# Antibody mutations at the interface with a DUF2513 protein

The target was a DUF2513 domain-containing protein from Planococcaceae.

Target sequence: MENFDFHNTKQPVLSSQFLSASHRSLFFQRLNDLTSYQQISPEYQAVLFILTSDDELYEKMGPYFSSDGFRSSDLFNETDFSGGYATIARAAADLFGQDYDTSLSGLVSSLDHDLFHTFLQALIIRKYGVNG

Starting antibody Fv, numbered sequentially along each chain: VH: QVQLVQSGAEVKKPGASVKVSCKASGYTFTDYSIHWVRQAPGQGLEWMGYIEPYGGYKNYHQNFKDRVTMTRDTSISTAYMELSRLRSDDTAVYYCARNVTIEEYFFLGSPWGQGTTVTVSS VL: DIVMSQSPSSLSASVGDRVTITCKSSQSILHPLFGKNLLAWYQQKPGKSPKLLIYWASNRASGVPDRFSGSGSGTDFTLTISSLQPEDFATYYCQQSLGQYTFGQGTKLEIK

Predicted starting complex, target first:
């Protein structure tokens, strides 16, 4: 019976790809401010990935996310989002476990190319964690 | 070339506030965090916190959290550090520094600002 | 806070000597995702601002001579200057950047 090389049969975890050097830098900067447990939590990583990926998302979502969690109810009550930005912000809250029931058809129809790519990467991160 | 130019020396009485400026040039200001570090006379270096200039996100060291305010004005590439309720042990040189490069994040690259001496005395 | 203990606090040496400065952290400073030891070494001369020498424990910053080297991992770190030059007499600081940044107390290197 041939020896099974466990390391050679592992499927590589799909790695997330940051959109830019600035996106990666801002992500790790904010990640480093979280607790040790939160830094390895896919829920925190996925929300951080989304909110650091785009200037408008960062400005609007940033104040509502910290080591205290994601204050998504306050975010949506106090902040105006348009179109695709509203959809991806709610999707981020759903990835954090906050039950906004973002529809798949809504994601596909309302997210432009860049936001949809960002969401797909965040979904990978939520499943497997970031491989930074 | 990268430059961080700080405001001039300050003399303050206990209980007052001081606001130190740090004007950046030679790079894209919003791509890098600005950190503040102080050094009391004859003493070592003490990290105070940082501000991320694009979004204004801040992280303060716990010892300063209730007395420090870090701000920035992106239109003139300038960061500010304000320390309130000054005491004599706040007498120090206050430095600003940015991280090394966008891909070498977490470290304070050269050059730092030239330093701002703040003297707190009765 | 992660405490950084530097030793010695001062030392005297001659031009051409090899010197070693150590830095010990109160807990591991290996970043759990980034995978690097978040340890830097800085040089400071009197009246001047600090200058970055080493980052990620062992990487020389741009323009730093190869006589400066860093080593170590986890909690125990070393800065080595293999052959002292006149311009190397200064105070040296280690610094960790996992979470809230902290510096060692410094090592003053004086001419003998």
């Amino acid at each position: 019976m041939e020896n099974f090389d466990f390391h050679n049969t592992k499927q590589p975890v799909l790695s997330s790809q940051f959109l830019s050097a600035s996106h990666r830098s801002l992500f790790f900067q904010r990640l480093n401010d979280l607790t040790s447990y939160q830094q390895i939590s896919p829920e925190y990583q996925a929300v951080l990935f989304i909110l650091t990926s785009d200037d408008e998302l960062y400005e609007k979502m940033g104040p509502y996310f910290s080591s205290d969690g994601f204050r998504s109810s306050d975010l949506f009550n106090e902040t105006d989002f348009s179109g695709g930005y509203a959809t991806i912000a709610r999707a981020a809250a759903d990835l954090f476990g906050q039950d906004y029931d973002t529809s798949l058809s809504g994601l596909v129809s309302s997210l432009d190319h860049d936001l949809f790519h960002t969401f797909l990467q965040a979904l990978i991160i939520r499943k497997y964690g970031v491989n930074g | 070339q990268v430059q961080l130019v700080q405001s001039g020396a300050e003399v303050k009485k206990p209980g007052a506030s001081v606001k130190v400026s740090c004007k950046a040039s030679g790079y894209t200001f919003t791509d890098y965090s600005i950190h503040w570090v102080r050094q009391a006379p004859g003493q070592g270096l003490e990290w105070m916190g940082y501000i991320e200039p694009y979004g204004g996100y801040k992280n303060y060291h716990q010892n300063f959290k209730d007395r420090v305010t870090m701000t920035r004005d992106t239109s003139i590439s300038t960061a500010y550090m304000e320390l309130s309720r000054l005491r004599s042990d706040d007498t120090a040189v206050y430095y600003c520094a940015r991280n090394v490069t966008i891909e070498e994040y977490f470290f304070l690259g050269s050059p730092w600002g030239q330093g701002t001496t703040v003297t707190v005395s009765s | 806070d992660i405490v950084m203990s530097q030793s010695p606090s001062s030392l005297s040496a001659s031009v051409g000597d090899r010197v070693t400065i150590t830095c010990k952290s109160s807990q591991s400073i290996l970043h759990p995702l980034f995978g690097k030891n978040l340890l830097a070494w800085y040089q400071q001369k009197p009246g001047k601002s600090p200058k970055l020498l080493i980052y990620w424990a062992s990487n020389r910053a741009s323009g730093v001579p190869d006589r400066f080297s860093g080593s170590g991992s986890g909690t125990d770190f070393t800065l080595t200057i293999s052959s002292l030059q006149p311009e190397d007499f200064a105070t040296y600081y280690c610094q960790q950047s996992l979470g809230q940044y902290t510096f060692g107390q410094g090592t003053k290197l004086e001419i003998k």

All structures and effects came from computational prediction, with nothing measured in a laboratory.

## CDR-H2 beside target Q29 and D33

The heavy-chain Y50T mutant was predicted to bind more weakly than the parent sequence. The tyrosine had lain against target Q29 and D33 and hydrogen-bonded to D33, whereas the mutant could not be placed reliably on the target. Threonine also has a hydroxyl, but it was probably too short to reach the carboxylate or replace the ring's surface. Tyrosine stayed.

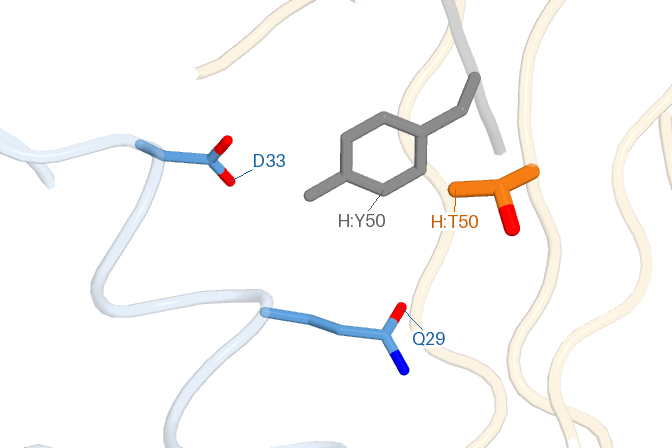
Heavy-chain Y50T, with the old side chain in gray, the new one in orange, and target Q29 and D33 in blue. In every panel, a dashed line is a polar contact in that particular model; some don't hold up in repeat predictions, and the text doesn't count them.

## The light-chain loops near target F28 and N32

With light-chain L33R, predicted binding was far weaker. This CDR-L1 leucine had only grazed target F28, L31, Q39, I40, Q45 and V130, and the arginine mutant gave no dependable arrangement of the complex. Much of that patch is hydrophobic, so the cost of partly burying a charge was a plausible cause.

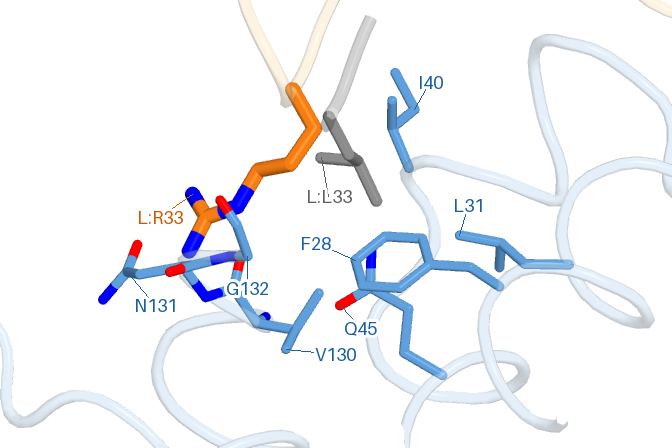
Light-chain L33R overlaid on the parent pose, near target F28, L31, I40, Q45 and V130.

Light-chain G99R, in CDR-L3, weakened predicted binding. The glycine had made marginal contact with target N32, and the position of its replacement was uncertain. Arginine may have crowded the site, or the loop may have needed glycine's flexibility, but the contacts could not distinguish these explanations.

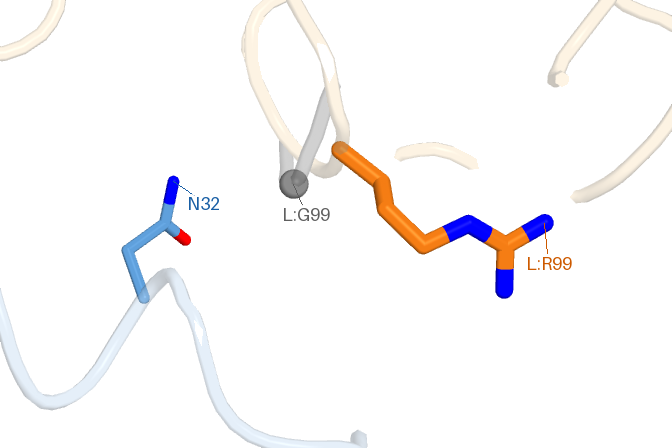
Light-chain G99R beside target N32.

The light-chain L33Y mutant was predicted to bind about as tightly as the parent sequence. Where leucine had skimmed the surface, tyrosine rested against target F28, L31 and V130 and formed hydrogen bonds to Q45 and the backbone of Q39. The patch thus seemed to accept a large neutral residue more readily than a charged one. The added contacts brought no net benefit, however, and leucine was retained.

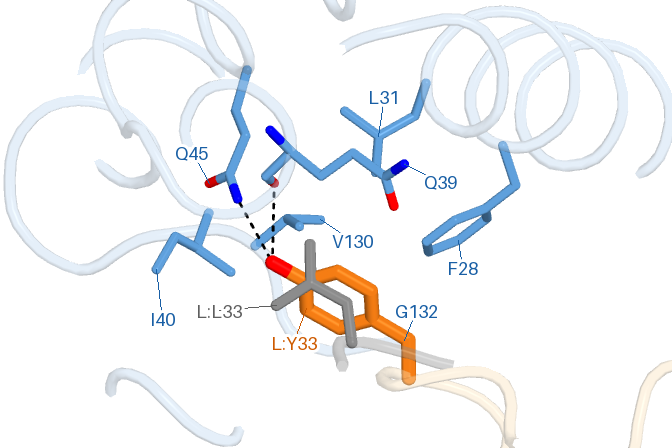
Light-chain L33Y among target F28, L31, Q39, I40, Q45 and V130.

## CDR-H2 across target L26, Y58 and D33

Heavy-chain G55L gave a mutant that was predicted to bind more tightly. Glycine had scarcely reached target Y58, while leucine settled against L26, D55 and Y58. Its nonpolar side chain probably covered leucine and aromatic surface that the glycine had left unused. This mutant became the parent sequence.

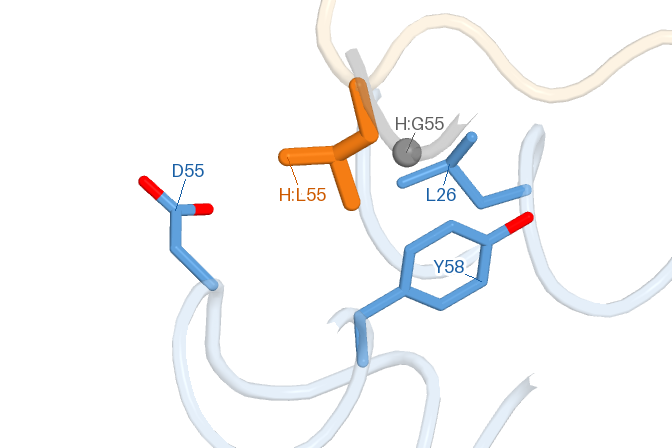
Heavy-chain G55L with target L26, D55 and Y58.

Changing the same position again, as heavy-chain L55S, led to weaker predicted binding. Serine still touched target Y58 but gave up L26 and D55, and elsewhere light-chain L33 lost its contact with target I40. This supported the idea that the position benefited from nonpolar bulk, which neither glycine nor serine could supply. Leucine was kept.

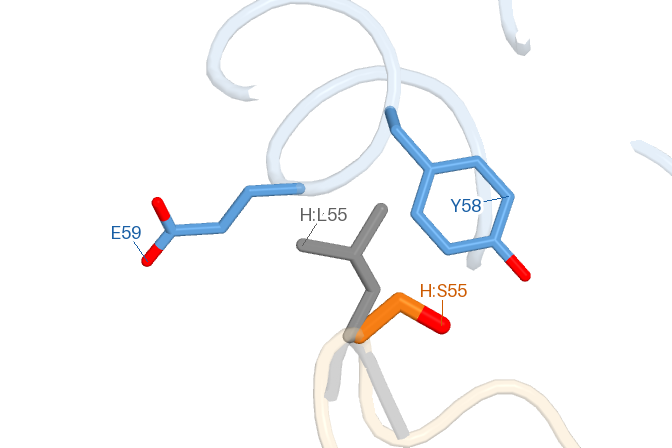
Heavy-chain L55S near target Y58 and E59, with the parent overlaid on the mutant's pose.

The heavy-chain N59I mutant was predicted to bind far more weakly. Asparagine had both touched and hydrogen-bonded to target D33, and isoleucine preserved only the touch. A new hydrogen bond from the backbone of light-chain L98 to target N32 did not compensate. The likely problem was that a carboxylate had been left against hydrocarbon after losing a hydrogen-bond donor.

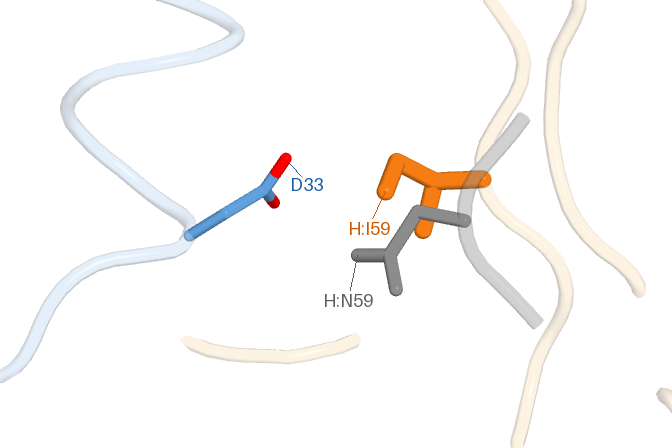
Heavy-chain N59I next to target D33.

## Both chains around target N32 and D33

Light-chain H31T left predicted binding essentially unchanged. The histidine had brushed target N32 and Q39, while threonine made no consistent contact. Nearby, light-chain L33 exchanged target I40 for F28 and light-chain P32 lost target Q39, while heavy-chain Y105 lost its packing against target Q29. These shifts apparently balanced out or mattered little, and the mutation was not carried forward.

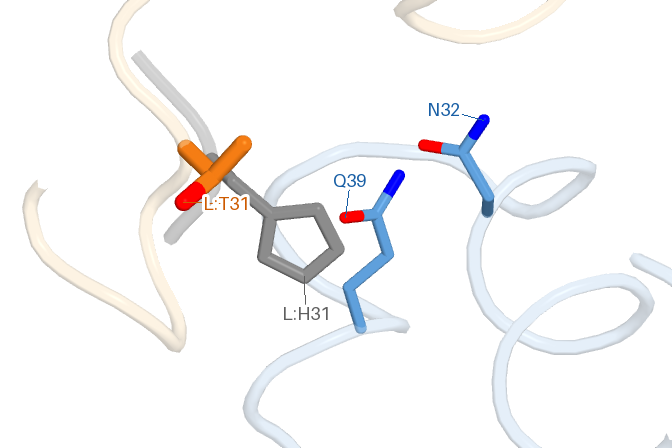
Light-chain H31T with target N32 and Q39.

For light-chain S97Y, the prediction was much weaker binding. This CDR-L3 serine had hydrogen-bonded to target N32 through its backbone, and no trustworthy binding geometry emerged for the mutant. Tyrosine could in principle make the same backbone bond, so its bulk may instead have disturbed the loop that presented it.

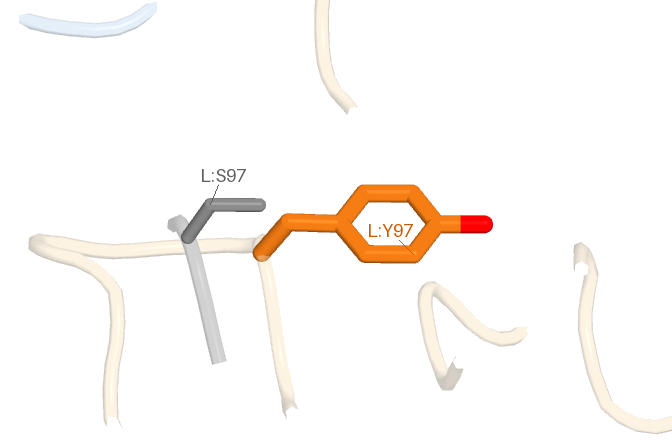
Light-chain S97Y, with no target residue close enough to be drawn.

Heavy-chain Y57M sharply weakened predicted binding. The CDR-H2 tyrosine had stretched across target R30, D33 and Y58 and formed a hydrogen bond to D33. How the mutant sat on the target remained unresolved. Methionine offers neither a flat ring nor a hydroxyl, and either loss could have mattered. As at heavy-chain positions 50 and 59, replacing a hydrogen-bond partner of target D33 had proved costly.

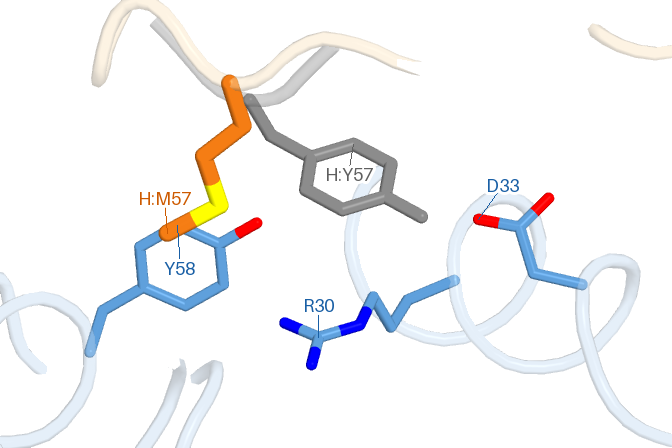
Heavy-chain Y57M overlaid on the parent pose, beside target R30, D33 and Y58.

The light-chain L38A mutant was predicted to bind more tightly. Leucine had made only glancing contact with target N32, and alanine had no persistent partner, so local contacts did not explain the gain. The additions appeared in CDR-H1, where heavy-chain T30 hydrogen-bonded to target S22. Heavy-chain D31 also bonded to the backbone of target S22 and, through its own backbone, to target S25, while heavy-chain Y105 lost its packing against target Q29. The smaller side chain may have let the Fv seat itself a little differently. The mutation joined heavy-chain G55L in the parent sequence.

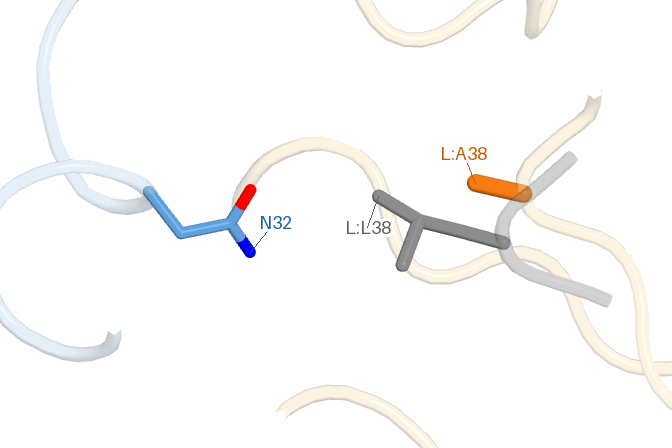
Light-chain L38A near target N32.

## The heavy-chain loops over target S25, L26 and Q29

On this new parent sequence, heavy-chain L55S was predicted to bind far more weakly. Once more, serine kept target Y58 and surrendered L26 and D55. This time heavy-chain T30 also lost its hydrogen bonds to target S22, and heavy-chain D31 lost its packing against target A21. The leucine may therefore have helped hold the neighboring CDR-H1 against the target, which would account for the larger penalty.

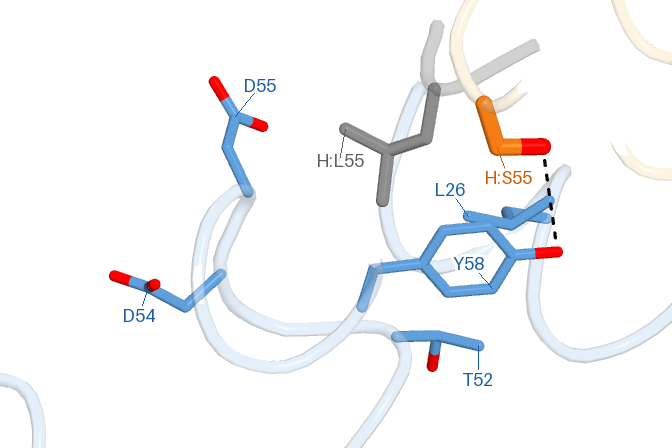
Heavy-chain L55S with target L26, T52, D54, D55 and Y58.

Predicted binding tightened with heavy-chain E52V. Glutamate had hydrogen-bonded to target S25 and lain against S25, L26 and Q29, whereas valine contacted just L26 and Q29. Heavy-chain Y57 gained packing against target D33 and lost it against Y58, and light-chain H31 lost a hydrogen bond to target Q39. A compact nonpolar group probably suited target L26 better than a partly buried charge did, even at the price of a hydrogen bond. Valine was carried forward.

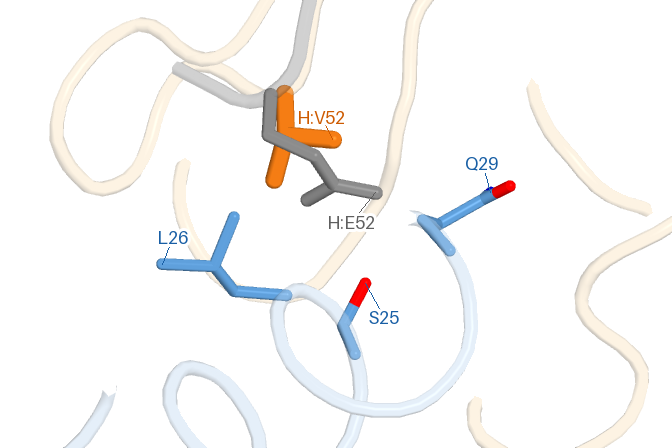
Heavy-chain E52V beside target S25, L26 and Q29.

The heavy-chain S33Y mutant was predicted to bind much more weakly. The CDR-H1 serine had hydrogen-bonded to target Q29, and with tyrosine the complex had no well-defined fit. The ring was probably too large for a place where a short side chain already reached its partner, and serine remained.

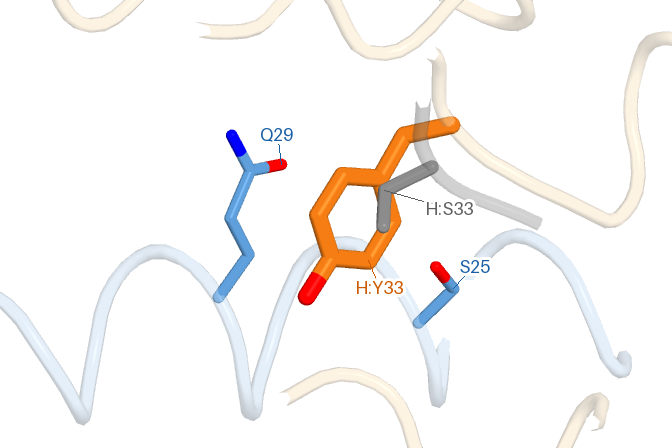
Heavy-chain S33Y with target S25 and Q29.

## The whole interface

The best design combined heavy-chain E52V and G55L with light-chain L38A. It was predicted to bind far more tightly than the starting Fv, and its interface was modelled with confidence.

Final sequence: VH: QVQLVQSGAEVKKPGASVKVSCKASGYTFTDYSIHWVRQAPGQGLEWMGYIVPYLGYKNYHQNFKDRVTMTRDTSISTAYMELSRLRSDDTAVYYCARNVTIEEYFFLGSPWGQGTTVTVSS VL: DIVMSQSPSSLSASVGDRVTITCKSSQSILHPLFGKNALAWYQQKPGKSPKLLIYWASNRASGVPDRFSGSGSGTDFTLTISSLQPEDFATYYCQQSLGQYTFGQGTKLEIK

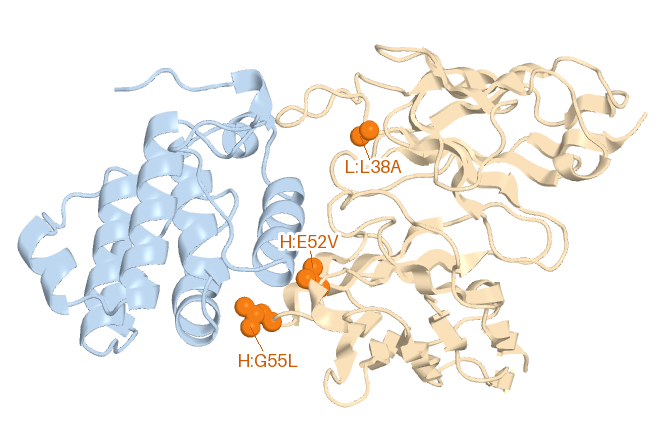
The final complex, with the target in pale blue, the binder in pale orange, and side chains that differ from the start as orange spheres.

The predictions favored a binder that met the polar residues of the target's helical surface with well-placed hydrogen bonds. Target D33 was best served by tyrosines at heavy-chain positions 50 and 57 and asparagine at 59. Small serines suited heavy-chain position 33, by target Q29, and light-chain position 97, whose backbone met target N32.

Around target L26 the preference was for nonpolar side chains, with valine at heavy-chain position 52 and leucine at 55. Target F28 was covered by heavy-chain Y105 and F106 and light-chain L33 and F34. Of these, only light-chain L33 was varied, and tyrosine served about as well. Alanine was preferred to leucine at light-chain position 38, apparently for indirect reasons.

The changes to avoid, by these predictions, were removing a donor to target D33, replacing heavy-chain L55 with a small residue, putting a bulky ring in place of either serine, and introducing arginine at light-chain position 33 or 99.